Fitting a minibinder to a RelE/ParE family toxin

How do you cover an oily patch of protein that has charges all around it? This site on a type II toxin-antitoxin system RelE/ParE family toxin mixes leucine, isoleucine and phenylalanine with glutamate, lysine and arginine. Burying the first group is usually favorable, while burying the second is costly unless polar partners replace the displaced water.

Target sequence: MEFYSVLLKPSVEKDFRGLPKAILSRVFSAIENLGEEPFPSKAAKLEGMDRTFRIRIGDYRIIYEVEKTKKVITILYVRHRREVYRRF

Starting binder: MEKTKREKAIEFLEELREKARKNGLLSEEMDKDFDRALSKIRKGGSSRLYVLQVVYYYKDELSKVMDEDLKKQFREVVQ

A model of the two together, with the target as the first chain:
């Protein structure tokens, strides 16, 4: 099985700082798993965005991009569901 | 020779753990989580991901021992 490299945009540090501890644990587990499975069944492609996906973790969303040819996943941000729609 | 980002991350986590231990802030569970993160980094895992996991999961404890030098090291690893 081929593994994807997982990169985090700089702003993700601030996002992690604000997460409740239980959510942070689940977010990290999901991100770690993306390296092995970049398209888990619960991921949904974002409408109007190229190669951008979301995973739901409670009231929070992990937003990430997948570059298949380079096998890279980039975590763009982790935000409360209400904050996600405001940025797009 | 300049240290790699992986080497910097390992050094940072080891120093951070030792400071937590010296200050009585290193629980058995936290110590195991440091070991896991270090193991993953040494095996080629993302240094940024695992450093962020430990630091922010234990931010209440670790913020108490992060001096300015450790803060600079942290930023170098997660930047």
């Amino acid at each position: 099985m081929e593994f994807y490299s997982v990169l985090l945009k700089p702003s993700v540090e601030k996002d992690f700082r604000g997460l409740p501890k239980a959510i942070l644990s689940r977010v990290f587990s999901a991100i770690e798993n993306l390296g092995e499975e970049p398209f888990p069944s619960k991921a949904a492609k974002l409408e109007g965005m190229d190669r951008t996906f979301r995973i739901r973790i409670g009231d929070y969303r992990i937003i990430y991009e997948v570059e298949k040819t380079k096998k890279v996943i980039t975590i763009l941000y982790v935000r409360h569901r209400r904050e996600v729609y405001r940025r797009f | 020779m300049e240290k790699t980002k992986r080497e910097k991350a390992i050094e940072f986590l080891e120093e951070l753990r030792e400071k937590a231990r010296k200050n009585g802030l290193l629980s058995e569970e936290m110590d195991k989580d440091f070991d896991r993160a270090l193991s993953k980094i040494r095996k080629g895992g993302s240094s940024r991901l695992y450093v962020l996991q430990v630091v922010y999961y234990y931010k209440d404890e670790l913020s108490k021992v992060m001096d300015e030098d450790l803060k600079k090291q942290f930023r170098e690893v997660v930047q």

The 79-residue binder lays its third helix across the target's Leu8, Phe16, Phe28 and Ile31, with the target's Glu13 and Glu32 on either side. All structures here are computed, and every verdict on binding comes from a predicted interface rather than a measurement. Each trial edits the parent, meaning the best design so far, and edits always refer to binder positions.

Which binds the target more tightly, the L49V+Y50V variant or the parent?

Prediction: The parent, by far. In the third helix, Leu49 rests against the target's Leu8, Phe28 and Ile31, while Tyr50 lies on the target's Glu32 and hydrogen bonds to it. The variant has no reliable docked structure. Valine is shorter, lacks a hydroxyl and suits helices less well, so either edit could be responsible.

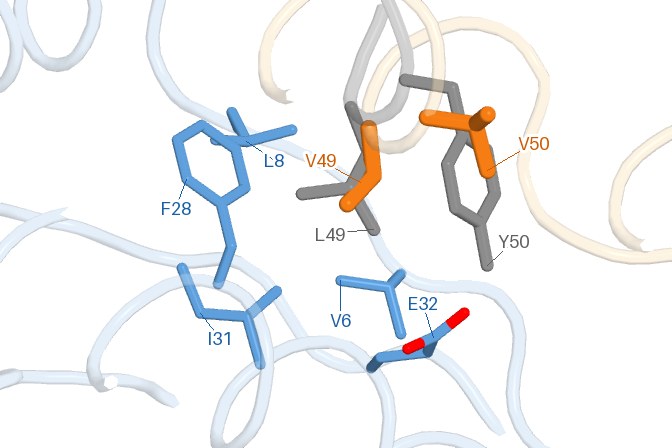
L49V+Y50V near the target's Leu8, Phe28, Ile31 and Glu32, with old side chains gray, new ones orange and target residues blue. These views use one predicted model apiece and draw its polar contacts as dashes; some don't hold up in repeat predictions, and the text doesn't count them.

Does R36Y+K59S weaken or strengthen the binder's grip?

Prediction: It weakens it greatly. Arg36, in the second helix, forms a salt bridge with the target's Glu32, and Lys59, in the third, hydrogen bonds to the backbone of the target's Arg17. Tyrosine has no positive charge and serine little reach, which may be why the variant cannot be placed with confidence.

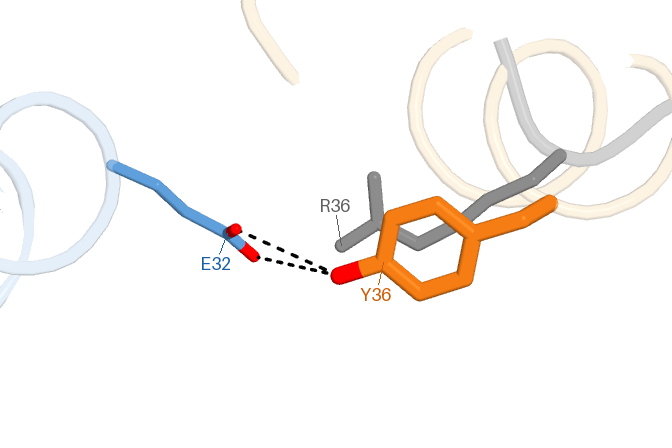
R36Y beside the target's Glu32.

Would D35S+R75W be preferred over the parent for engaging the target?

Prediction: Yes, it binds better. Position 35, in the second helix, makes no lasting target contact before or after. Neither does Arg75 in the fourth helix, but Trp75 settles against the target's Glu13, and the binder's Leu49 gains contact with the target's Phe16. The broad tryptophan ring plausibly extends the interface, though D35S may contribute. Both edits carry forward.

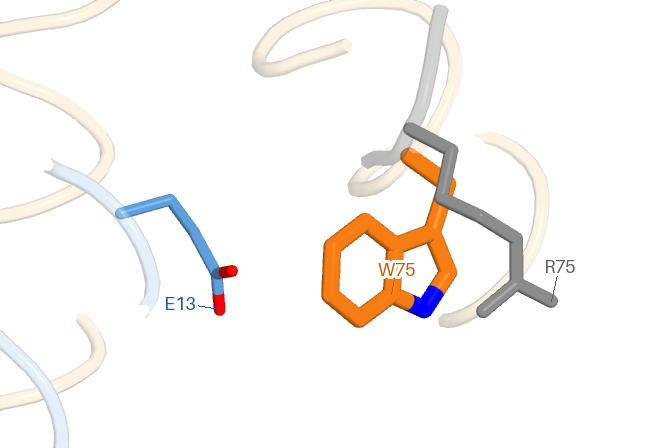
R75W beside the target's Glu13.

Is binding lost with R36Y+Q53Y?

Prediction: Yes, it declines steeply. The parent has Arg36 paired with the target's Glu32 and Gln53, midway along the third helix, against the target's Phe28. With no dependable pose, the tyrosines' contacts are unknown. Losing the charge pair could explain it, as could the added bulk.

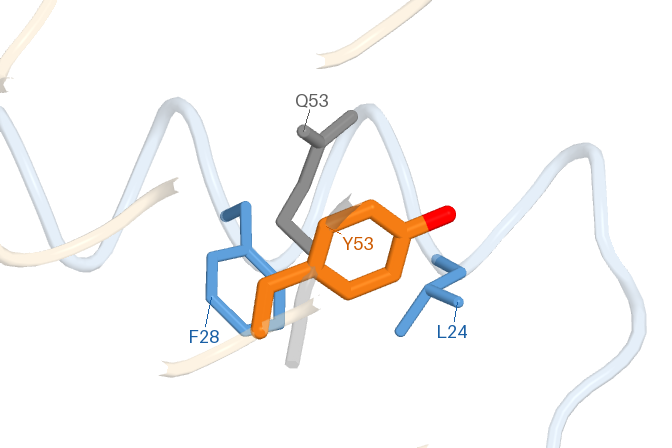
Q53Y near the target's Leu24 and Phe28.

Does Y57K+K59Q make the association less stable?

Prediction: Yes, much less stable. In the third helix, Tyr57 covers the target's Lys21 and Leu24, and Lys59 bonds to the target's Arg17 backbone. Neither replacement keeps a steady contact. The binder's Leu52 picks up the target's Phe28, but Leu49 and Tyr50 lose the target's Phe16 and Phe28, respectively. This end of the helix seems to help seat the rest.

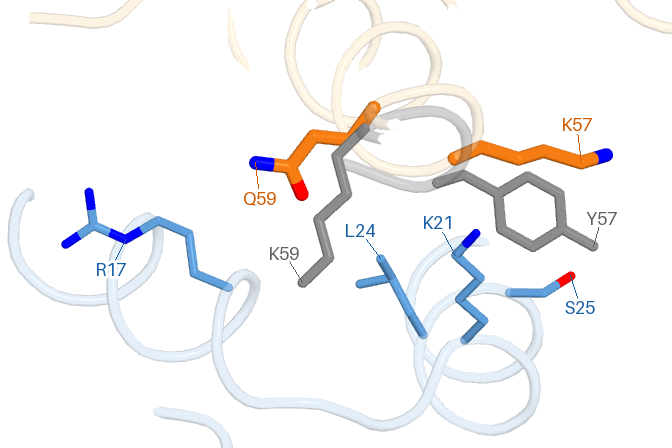
Y57K+K59Q near the target's Arg17, Lys21 and Leu24.

How does R48M+L52Y compare with the parent?

Prediction: It probably underperforms. Early in the third helix, Met48 still touches the target's Leu8 but loses Arg48's hydrogen bond to that backbone. Tyr52 keeps Leu52's contacts with the target's Glu13 and Phe16 and adds Leu8 and Phe28. Nearby, the binder's Ser46 gains a bond to the target's Val6 backbone, while Leu49 trades the target's Phe16 for Glu32 and Tyr50 leaves its Phe28. The larger ring may be displacing its neighbors.

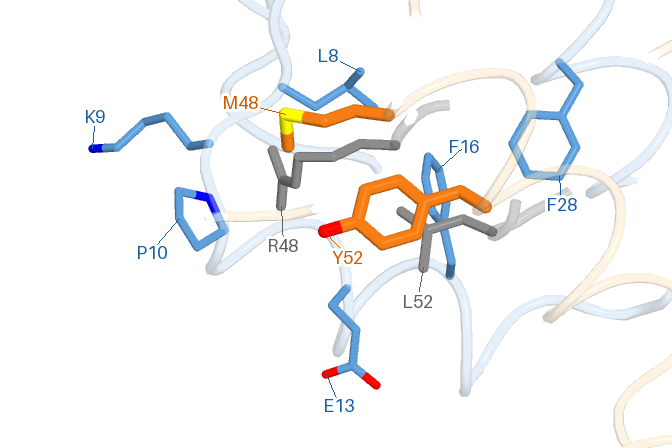
R48M+L52Y near the target's Leu8, Glu13, Phe16 and Phe28.

Between K43R+R48K and the parent, which binds more tightly?

Prediction: The variant. Position 43, in the second helix, has no steady target contact either way. Lys48 stays against the target's Leu8, without the backbone hydrogen bond that Arg48 makes. Both swaps keep a positive charge, and the contacts do not explain the gain. The pair joins the parent.

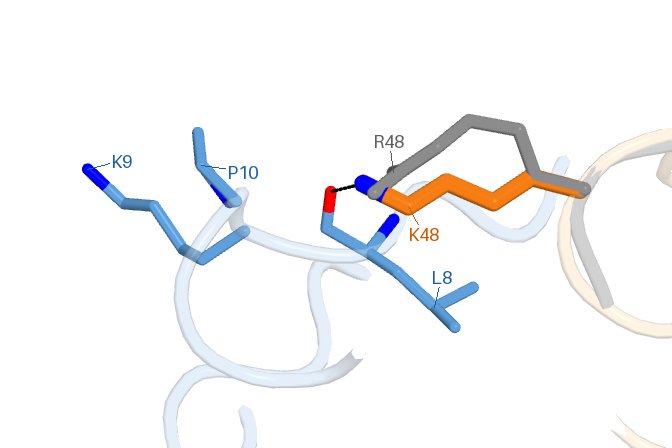
R48K beside the target's Leu8, Lys9 and Pro10.

Is the grip weakened or strengthened by Y56F+W75R?

Prediction: Weakened, and badly. Tyr56, in the third helix, hydrogen bonds to the target's Glu13 and lies against its Glu13, Phe16 and Arg17. Phenylalanine, lacking the hydroxyl, retains only the last two. Arg75 also gives up Trp75's contact with that glutamate, so both edits withdraw from the same residue. The binder's Leu49 loses the target's Phe16, and a new bond from the binder's Tyr57 backbone to the target's Lys21 apparently cannot compensate.

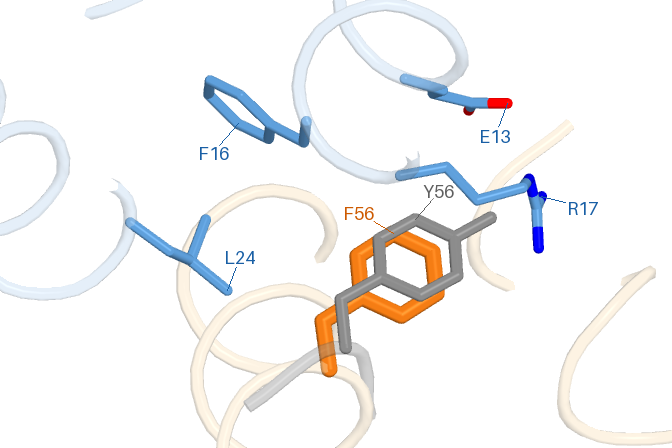
Y56F near the target's Glu13, Phe16 and Arg17.

Is K40Q+Y56F a better choice than the parent for engaging the target?

Prediction: No, the parent binds far better, and the variant finds no convincing pose. Lys40, in the second helix, starts out in a salt bridge with the target's Glu32 but now only grazes it. Glutamine removes that charge, while Phe56 again cannot hydrogen bond to the target's Glu13. Keeping Trp75 does not rescue the pair.

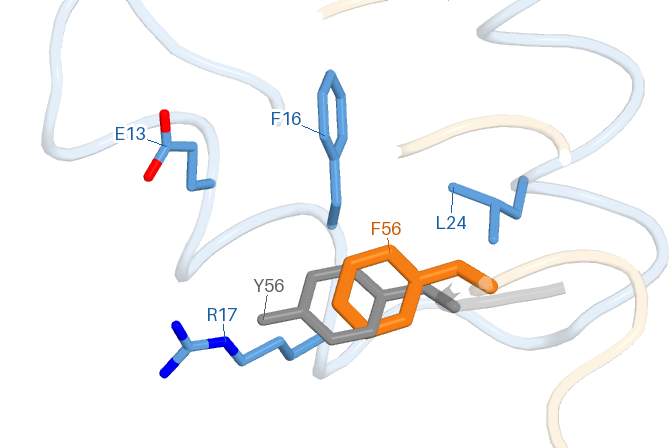
Y56F with the target's Glu13, Phe16, Arg17 and Leu24.

Does L52M+Y56F cost the design binding?

Prediction: Yes, a great deal. Leu52 and Tyr56 sit one helical turn apart, both against the target's Glu13 and Phe16, and the variant's placement is uncertain. The missing hydroxyl is a recurring suspect, though flexible methionine may also fit less snugly than leucine.

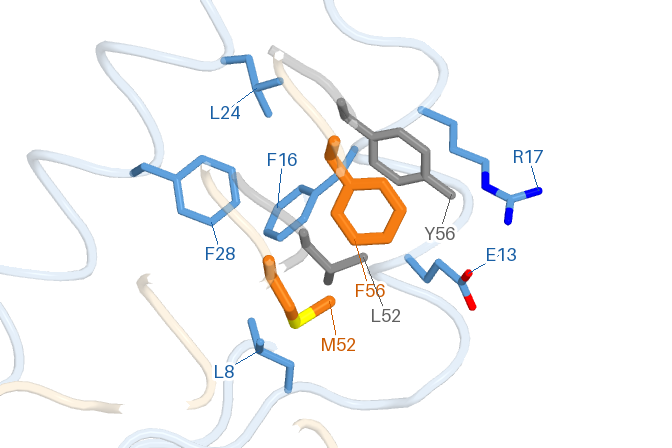
L52M+Y56F near the target's Glu13, Phe16 and Arg17.

Is the complex less stable with K40L+S46A?

Prediction: Yes, far less, with no trustworthy pose. Lys40 only brushes the target's Glu32, and Ser46, in the loop before the third helix, only brushes the target's Val6 and Leu8. Such faint contacts hardly explain the drop. Lysine's charge may act at a distance, or serine's hydroxyl may steady the start of the helix.

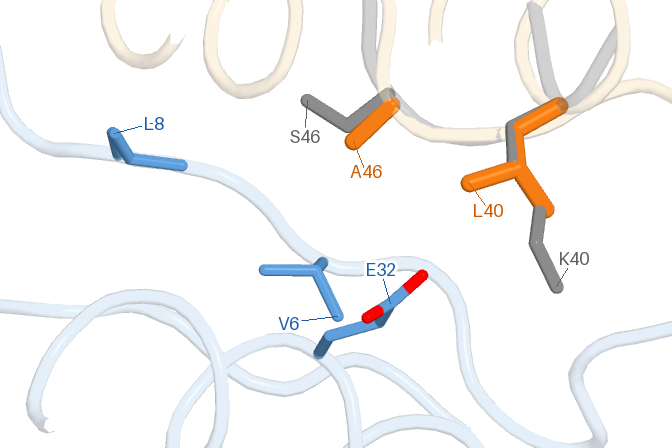
K40L+S46A, laid onto the parent's pose, near the target's Val6, Leu8 and Glu32.

How does Y50F+Q53E affect the binder?

Prediction: It probably falls far short of the parent, and no clear complex emerges. Tyr50 and Gln53 both lie on the target's Phe28, and Tyr50 also hydrogen bonds to the target's Glu32. Phenylalanine cannot make that bond, and glutamate brings a charge to an oily surface. Either could be costly.

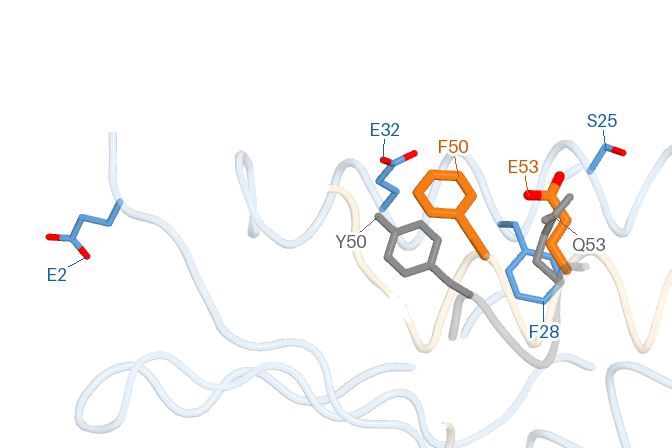
Y50F+Q53E near the target's Phe28 and Glu32.

Which holds the target more tightly, G44L+L49Y or the parent?

Prediction: The parent, by a wide margin. Gly44 sits in a loop without steady target contact, whereas Leu49 nestles among the target's Leu8, Phe16, Phe28 and Ile31. The variant does not dock convincingly. Tyrosine may be too large and polar for that hollow, or the loop may need glycine's flexibility.

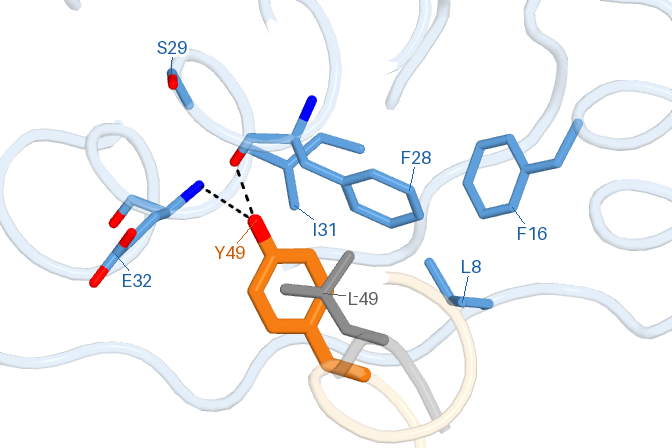
L49Y among the target's Leu8, Phe16, Phe28 and Ile31.

Does R36N+K40W loosen or tighten the grip?

Prediction: It loosens it drastically, leaving the pose unresolved. Arg36 pairs with the target's Glu32 and Lys40 lies at the edge of contact with it. Two neutral replacements presumably remove much of the attraction between the second helix and this acid.

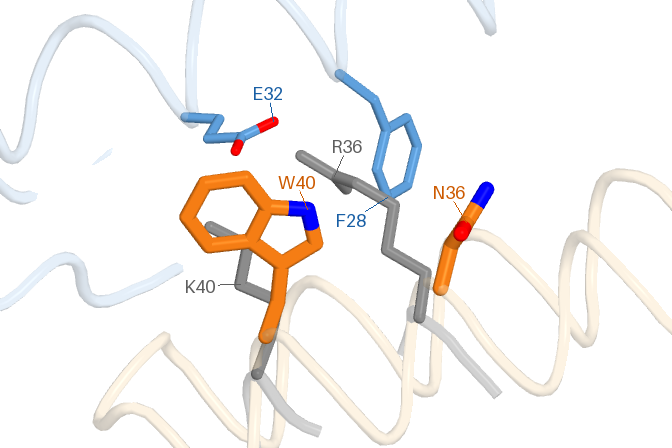
R36N+K40W near the target's Phe28 and Glu32.

Would R36E+L49S engage the target better than the parent?

Prediction: No, the parent is far ahead, and the variant has no credible pose. Glutamate replaces Arg36's salt bridge partner charge with one that should repel the target's Glu32. Small, polar serine would also leave much of Leu49's hydrophobic hollow empty.

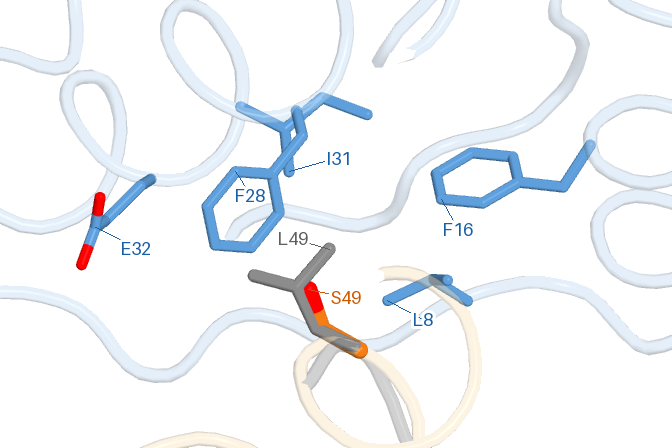
L49S, laid onto the parent's pose, among the target's Leu8, Phe16, Phe28 and Ile31.

Is binding lost with L49F+Y57F?

Prediction: Yes, it falls sharply. Phe49 keeps the target's Leu8, Phe28 and Ile31 but exchanges Phe16 for Glu32, and the binder's Tyr50 loses the target's Phe28. Phe57 stays on the target's Lys21, adding a hydrogen bond to it through the binder's backbone and a contact with the target's Ser25. The shift at 49 suggests that being hydrophobic is not enough without the right shape, though Y57F may share the blame.

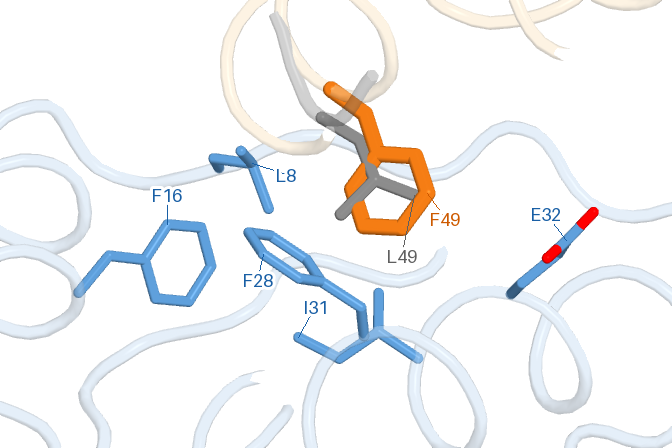
L49F near the target's Leu8, Phe16, Phe28, Ile31 and Glu32.

Does E15D+Q53Y make the association less stable?

Prediction: No, it becomes more stable. Position 15, in the first helix, has no steady target contact as either acid. Gln53 touches only the target's Phe28, while Tyr53 spans its Leu24 and Phe28, plausibly burying more oily surface. This also points to R36Y as the likelier problem in R36Y+Q53Y, although the parent has changed since. Both edits are kept.

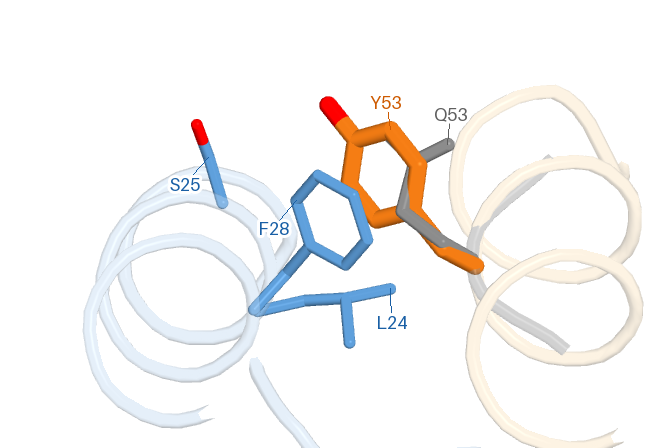
Q53Y near the target's Leu24, Ser25 and Phe28.

How does K40N+L49Y fare against the parent?

Prediction: It probably does far worse, with no reliable placement. Asparagine removes Lys40's charge near the target's Glu32, and tyrosine replaces the leucine now resting on the target's Phe16, Phe28 and Ile31. Crowding at 49 would fit the earlier aromatic edits there, but the lost charge could matter too.

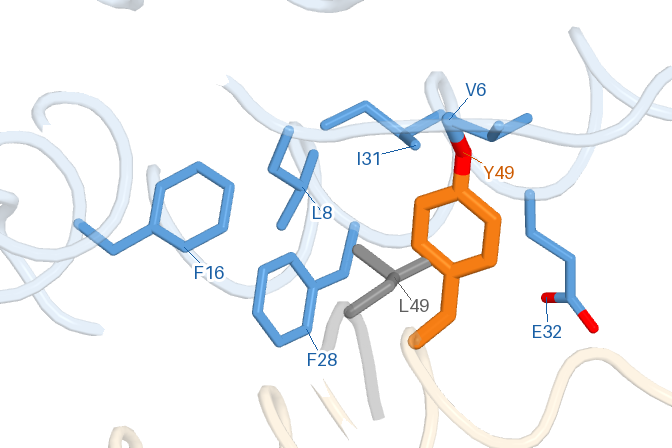
L49Y near the target's Phe16, Phe28 and Ile31.

Which binds more tightly, L52M+Y53K or the parent?

Prediction: The parent, by a long way. Met52 keeps the target's Glu13 and Phe16 and adds its Val12. Lys53 retains the target's Phe28 but lets go of Leu24, which the binder's Tyr57 picks up, and the binder's Ser46 loses the parent's bond to the target's Val6 backbone. A charged chain is probably a poor substitute for the ring, though methionine's share is unknown.

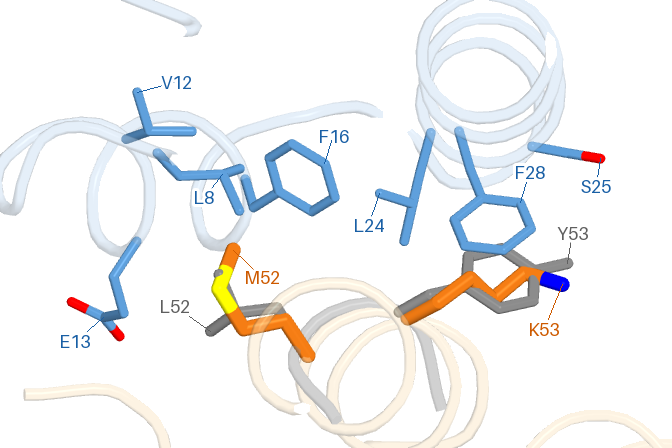
L52M+Y53K near the target's Val12, Glu13, Phe16, Leu24 and Phe28.

The best design overall carries E15D+D35S+K43R+R48K+Q53Y+R75W. It is predicted to bind far better than the start, with a confidently modelled interface.

Final binder: MEKTKREKAIEFLEDLREKARKNGLLSEEMDKDFSRALSKIRRGGSSKLYVLYVVYYYKDELSKVMDEDLKKQFWEVVQ

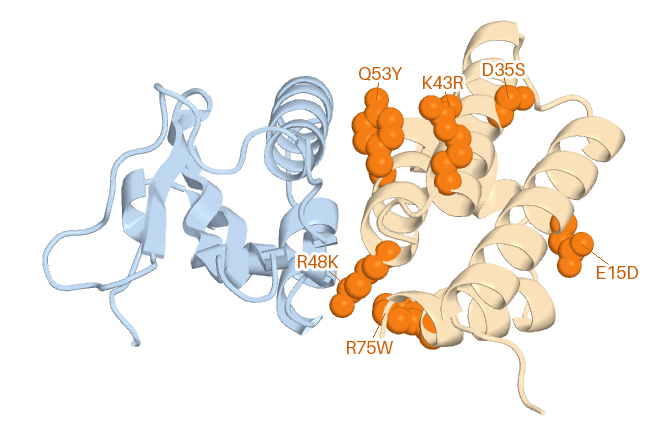
The final complex, with the target pale blue, the binder pale orange and side chains that differ from the start as orange spheres.

What does this target want? Every edit comes paired, so individual preferences remain inferences. At the center, the predictions favor leucine at binder position 49 against the target's Phe16, Phe28 and Ile31, leucine at 52 against its Glu13 and Phe16, and tyrosine at 53 across its Leu24 and Phe28.

Around that center, they favor a polar partner for each target glutamate: Arg36 and the Tyr50 hydroxyl for Glu32, and the Tyr56 hydroxyl for Glu13, with Trp75 alongside. At one end of the third helix, the binder's Ser46 and Lys48 bond to the backbone of the target's Val6 and Leu8 in the final model. At the other, the binder's Tyr57 rests on the target's Lys21, and Lys59 reaches the backbone of its Arg17.

The predictions argue against shrinking or enlarging Leu49, replacing Leu52, putting a charge at 53, stripping the hydroxyl from Tyr50 or Tyr56, and removing the positive charge at 36 or 40, even though Lys40 makes little direct contact.